A surface in which nonpolar side chains lie among charged ones poses a double problem: a binder must shield the first from water without burying the second unpartnered. The site considered here, on a plasmid stabilization protein from the Nitrospinae/Tectomicrobia group, spreads such a mixture over helix, strand and loop. All structures and outcomes below are computed rather than measured.

Target sequence: MIPVIFHQDAEAELKEAIAYYERQRAGLGISFQTEVEEAVQLIQQNPRRFPRHHEFGLRGYQTKRFPYTIFYLELDEAAWIVAVAHQRRRPGYWAHRISM

Starting minibinder: SAAALERRKAAQRPTLRELQAELRAEVEEVMRAARVADGVEDEGDESEEEKFNRAYRYYPGAILRLFRRFSRKLRRRLKALRNQ

Here is the predicted structure of the unmutated complex.
């Protein structure tokens, strides 16, 4: 399996979402974290598994139980997680992160 | 010789950092054009996201072309590394 790297803003999004869901119901934030961890493991097993989204060329995995998409790039020796994106956010709001 | 040609081609392939820097410079140029088009003299406390959003609002085709070019160059680099 290849290593995964989180963009600092993607990591912040993950932590914020975990905290949000835990405030909604005890244990729900843990459930969200588990789903994201499982998604990351799938990406690590095969970073080319999921299709590219057409706007900016990143691959995305949509979580099954939560309204989030994990956007990532395949790098030379790693997967770079660029966004943990709520589906109601404007499409591509994270695109500037690739150029930074 | 063929070996010398292959070394020259390999030396010409940009690194990931160089590809990101190229994309950044190109996007910054579009952001500057969007600032002029929007009439903004001083960006003040604008985040990088806000500046990018203005550029995308004014010049969505230009932004998308830059990202597609970046993606194509990245794919070529990854293919070349696999073939070494």

The starting design meets the target with three helices and serves as the first baseline. Each candidate is an edit of the baseline and replaces it only if predicted to bind better.

## Candidate 1: F52R

Relative to the baseline, F52R is predicted to bind worse. F52, on binder helix 2, rests against A95 and H96 of a target helix, whereas the arginine variant cannot be placed reliably. A flexible, charged chain is presumably a poor substitute for the nonpolar ring.

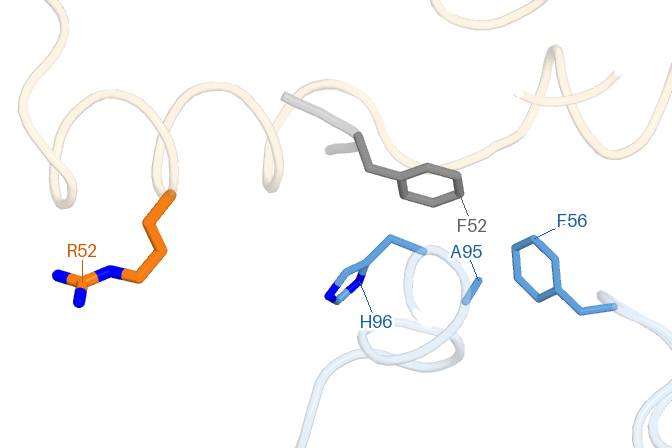
F52R laid onto the earlier pose, with the old side chain in gray, the new in orange and target F56, A95 and H96 in blue. Here and below, any dashes link polar atoms that lie close in one sampled model; the text follows the consensus of the predictions, so the two can differ.

## Candidate 2: L16I

As a variant of the baseline, L16I is modelled as a roughly equally effective binder. L16, on binder helix 1, touches target L75. Isoleucine preserves its size and hydrophobicity, which may explain the tolerance, although the variant's placement is uncertain. Leucine stays.

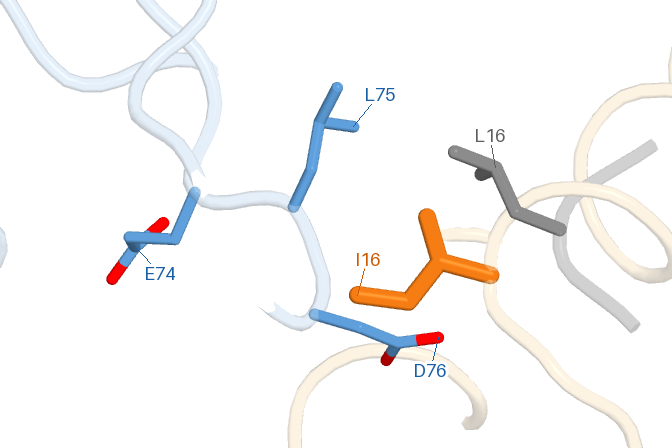
L16I beside target E74, L75 and D76.

## Candidate 3: R82L

The R82L variant is expected to bind the target worse. R82, on binder helix 3, lies against target R48 despite their shared positive charge. Removing that repulsion might seem helpful, but the variant has no dependable pose, and the contacts do not explain the loss.

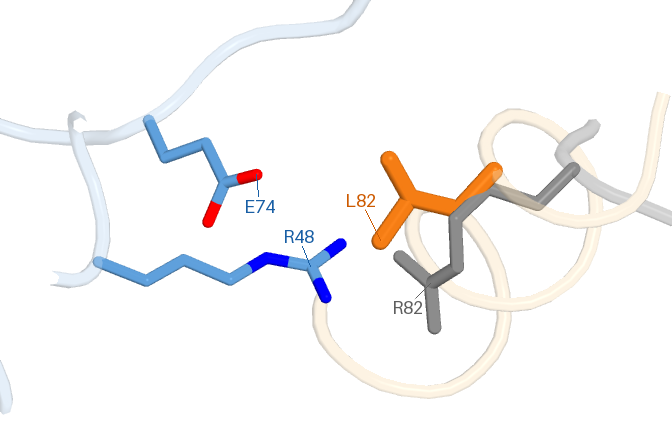
R82L laid onto the earlier pose, with target R48 and E74.

## Candidate 4: L74F

Should L74F be adopted, the target is predicted to be held more weakly. L74, on binder helix 3, only grazes target L73 and E74. The larger, stiffer ring may fit poorly beside this strand, but no clear bound arrangement emerges to confirm it.

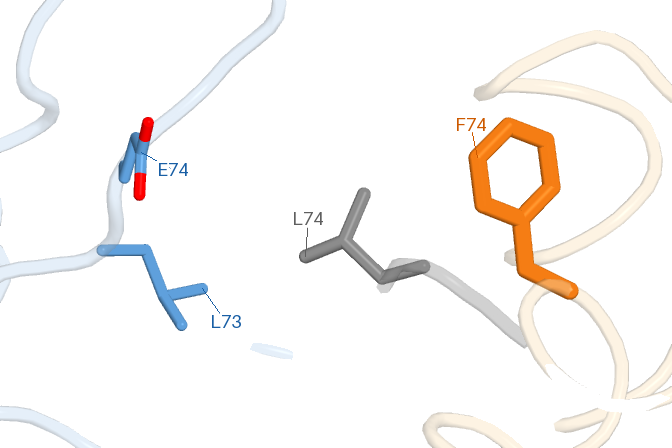
L74F laid onto the earlier pose, with target L73 and E74.

## Candidate 5: F67Q

Compared with the baseline, F67Q is computed to bind worse. F67, on binder helix 3, occupies a nonpolar patch formed by target F56, A95 and I98. The glutamine variant lacks a settled pose, plausibly because these side chains offer its amide no hydrogen bonds.

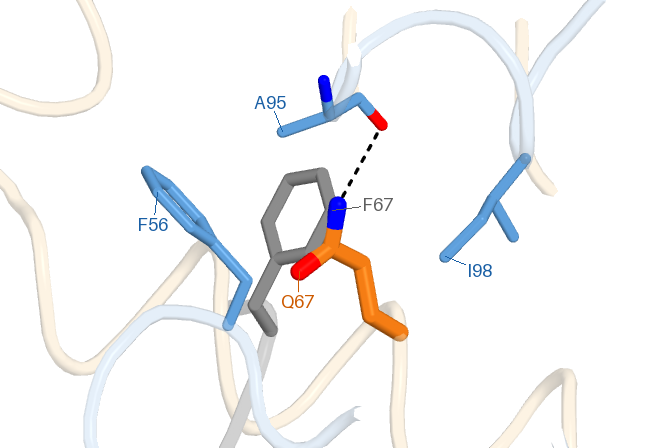
F67Q beside target F56, A95 and I98.

## Candidate 6: L64N

L64N is modelled as a weaker binder than the baseline. L64, also on binder helix 3, lies against target E55 and F56; with asparagine, the binder's position is uncertain. The shorter, polar side chain probably covers the target's aromatic ring less well.

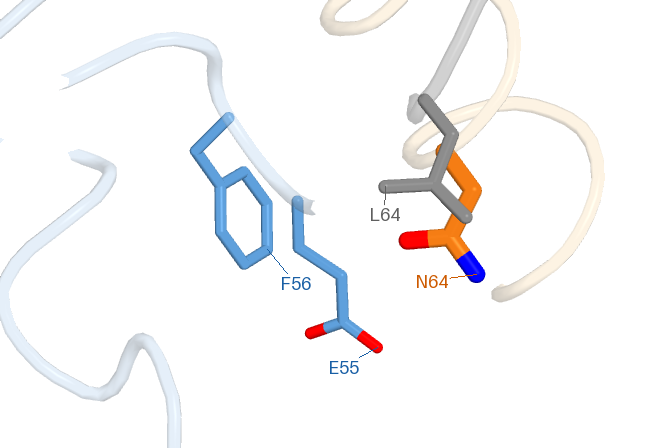
L64N beside target E55 and F56.

## Candidate 7: F52H

The F52H variant is predicted to bind the target worse. Histidine keeps a flat ring where binder F52 meets target A95 and H96, but it is smaller and more polar, and yields no trustworthy pose. A ring alone appears insufficient, and the starting design remains the baseline.

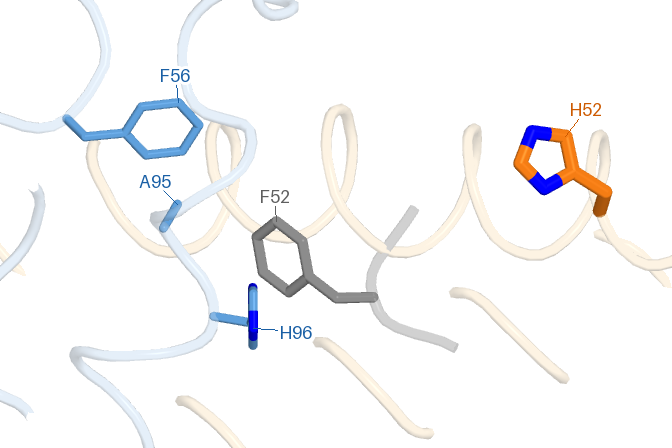
F52H laid onto the earlier pose, with target F56, A95 and H96.

## Candidate 8: L78F

With L78F adopted, the target is expected to be held more tightly. L78, on binder helix 3, contacts target E74, L75 and D76. Phenylalanine instead reaches I5, L75, E77 and A78, and its backbone hydrogen-bonds to that of E77. The broader ring plausibly suits these more nonpolar neighbours.

Elsewhere, binder F70 gains contact with target W80, and binder R75 forms a salt bridge with target E74 and a hydrogen bond to its backbone. Binder L16 leaves target L75, and binder N53 loses its hydrogen bond to target R90. L78F is carried forward as the new baseline.

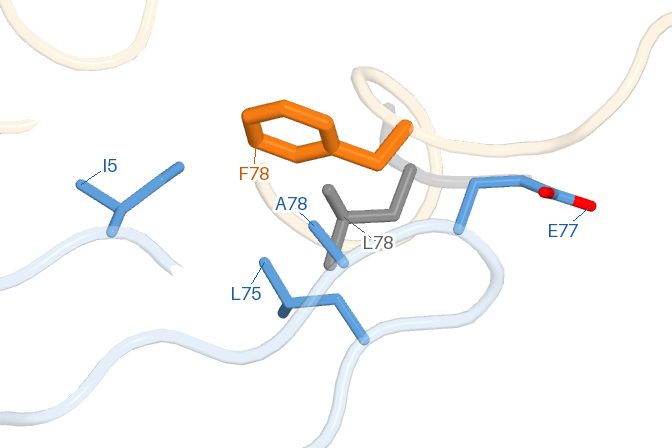
L78F with target I5, L75, E77 and A78, the old binder laid onto the new pose.

## Candidate 9: L64E

Relative to the new baseline, L64E is predicted to bind far worse. Binder L64 still covers target F56, whereas the glutamate variant cannot be positioned with confidence. As with asparagine, lost nonpolar contact is the likely cause, perhaps compounded by repulsion from target E55.

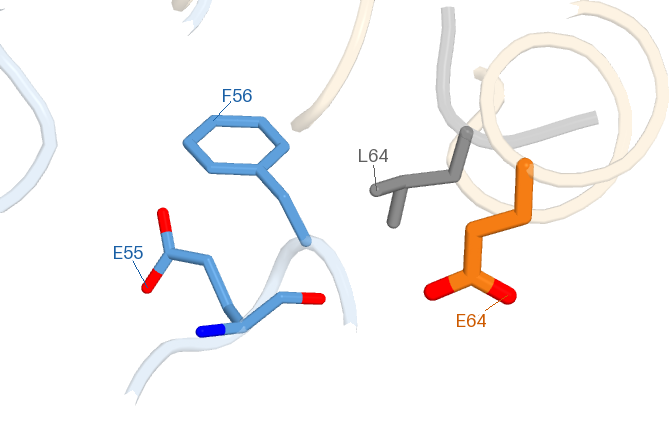
L64E beside target E55 and F56.

## Candidate 10: F67L

As a variant of the baseline, F67L is computed to be a much weaker binder. Binder F67 sits against target F56 and I98, and leucine leaves the pose unresolved. Taken with the glutamine result, this suggests that the patch needs the ring's size or shape as well as hydrophobicity.

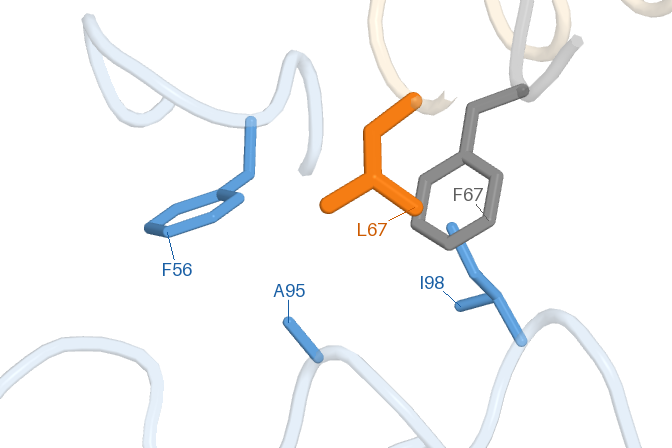
F67L beside target F56, A95 and I98.

## Candidate 11: F52Y

The F52Y variant is expected to bind the target far worse. Binder F52 now touches target F56 as well as A95 and H96. Tyrosine adds only a hydroxyl, yet no reliable pose remains. Like arginine and histidine, it brings polarity to a spot that seems to prefer plain hydrocarbon, and it may also be crowded.

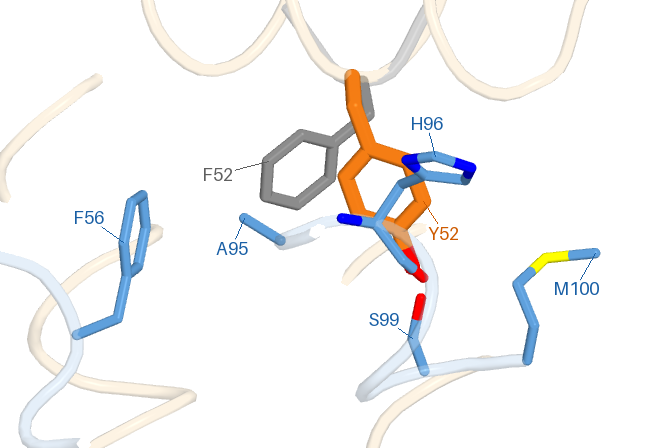
F52Y laid onto the earlier pose, with target F56, A95, H96, S99 and M100.

## Candidate 12: Q12M

Should Q12M be adopted, the target is predicted to be held far more tightly. Q12, on binder helix 1, makes no lasting contact, but methionine settles against target P3, I5, E77 and A78. Its flexible, nonpolar chain can probably follow this largely hydrophobic surface without the cost of dehydrating an amide.

More of the helix engages too: binder L5 meets target I2 and P3, and binder R8 meets P3. Binder F78 gives up target I5, while binder R75 is no longer near the like charge of target R52. Q12M joins L78F in the baseline.

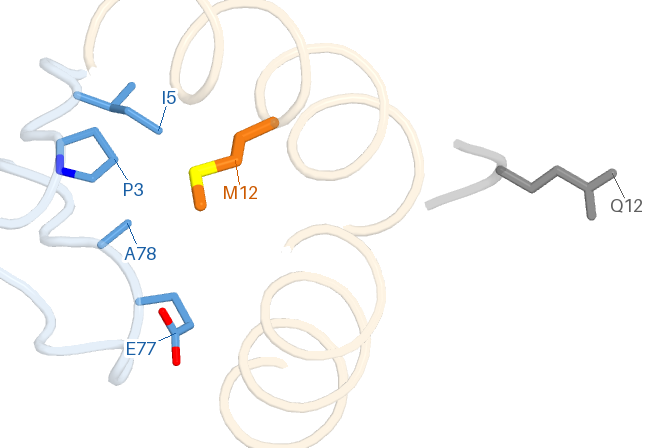
Q12M with target P3, I5, E77 and A78, the old binder laid onto the new pose.

## Candidate 13: Y58R

Relative to this baseline, Y58R is modelled to bind about the same. Neither tyrosine nor arginine at this position on binder helix 2 touches the target consistently, which probably explains why so large a chemical change matters so little. Tyrosine is retained.

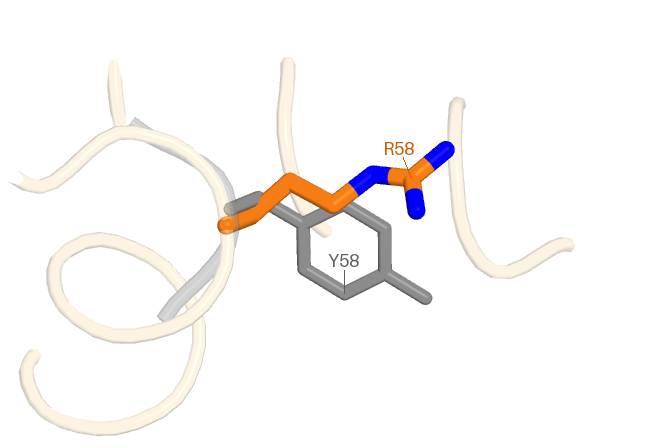
Y58R, with no target residue close enough to be drawn.

## Candidate 14: E49L

E49L is predicted to be a much weaker binder than the baseline. E49, on binder helix 2, lies against target Y93 and H96, and the leucine variant has no well-defined pose. Glutamate may suit these polar rings better, but the contacts alone do not explain so large a loss.

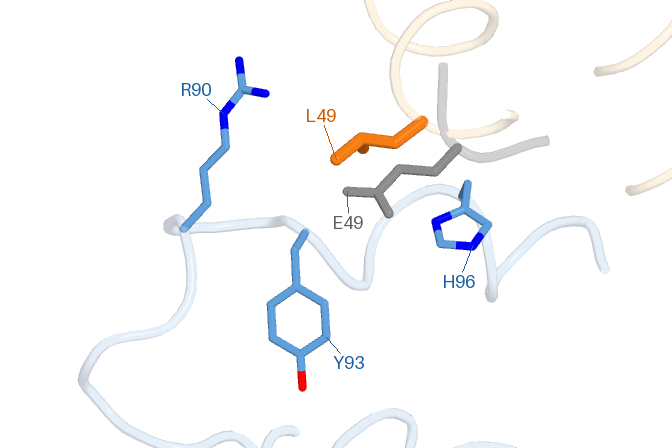
E49L laid onto the earlier pose, with target R90, Y93 and H96.

## Candidate 15: Q20F

The Q20F variant is computed to bind the target far worse. Q20, on binder helix 1, touches target W80 and hydrogen-bonds to the backbone of I98. Phenylalanine contacts target L73, L75 and W80 but cannot make that bond, and the binder shifts.

Binder L5 loses target I2 and P3, and binder R8 moves from P3 to W80. New hydrogen bonds, from the backbones of binder S1 and A11 to target Q8 and D76 respectively, evidently do not compensate. Glutamine, which seems to hold the helix in register, stays.

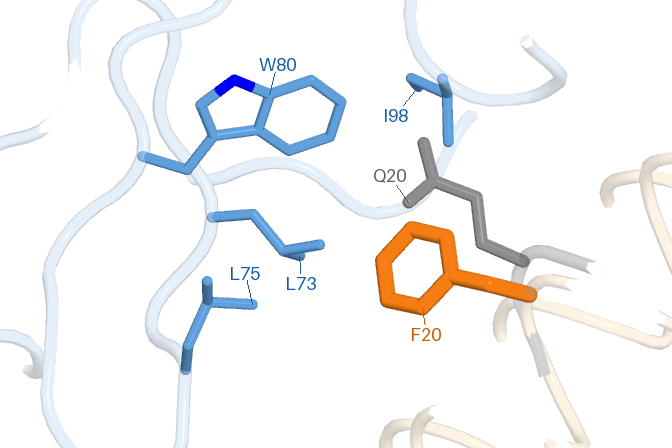
Q20F with target L73, L75, W80 and I98, the old binder laid onto the new pose.

## Candidate 16: S71Y

Should S71Y be adopted, the target is expected to be held about equally tightly. S71, on binder helix 3, only brushes target L73 and L75. Tyrosine rests on L73 and hydrogen-bonds to the backbone of target F56, while binder R75 gains a salt bridge with target D76. Why these additions bring no clear benefit is not apparent, and serine is kept.

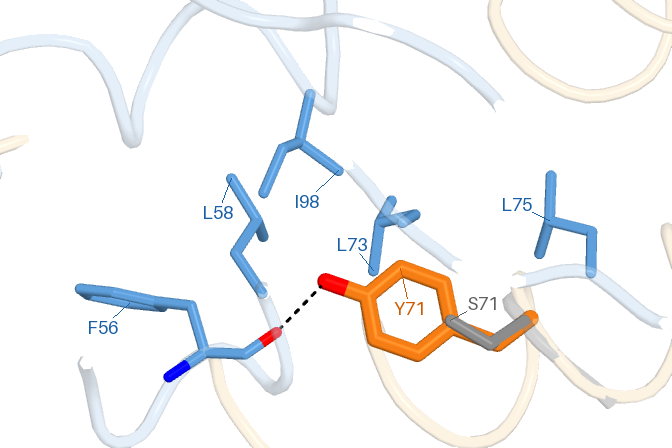
S71Y beside target F56, L58, L73, L75 and I98.

## What the predictions favor

The best design carries Q12M/L78F. It is predicted to bind far better than the starting design, with a confidently modelled interface.

Final sequence: SAAALERRKAAMRPTLRELQAELRAEVEEVMRAARVADGVEDEGDESEEEKFNRAYRYYPGAILRLFRRFSRKLRRRFKALRNQ

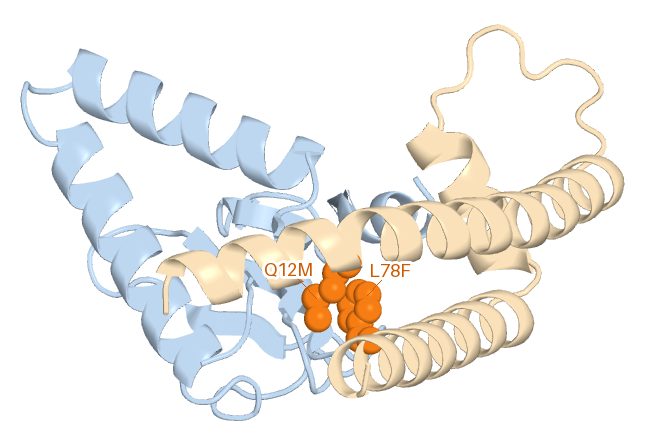
The final complex, with the target in pale blue, the binder in pale orange and the Q12M/L78F side chains as orange spheres.

The predictions favor nonpolar side chains of particular shapes. At one part of the site, these are a flexible methionine at binder position 12, over target P3, I5 and A78, and phenylalanine at 78, against the target's L75–A78 loop. Around target F56, A95, H96 and I98, they are phenylalanines at binder positions 52 and 67 and leucine at 64.

Polar residues complete the interface. Glutamine is favored at binder position 20, where it bonds to the target backbone, and glutamate at 49, beside target Y93 and H96. Binder R8 and R82 both pair with target E77 in the final model.

The edits to avoid, on these predictions, are polar or charged replacements at binder positions 52, 64 and 67, a smaller aliphatic chain at 67, phenylalanine at 74, and hydrophobic replacements of Q20, E49 or R82. The edits tried at 16, 58 and 71 make little difference. Added hydrophobic bulk thus appears to be favored where it reaches nonpolar target surface while leaving the binder's important polar side chains in place.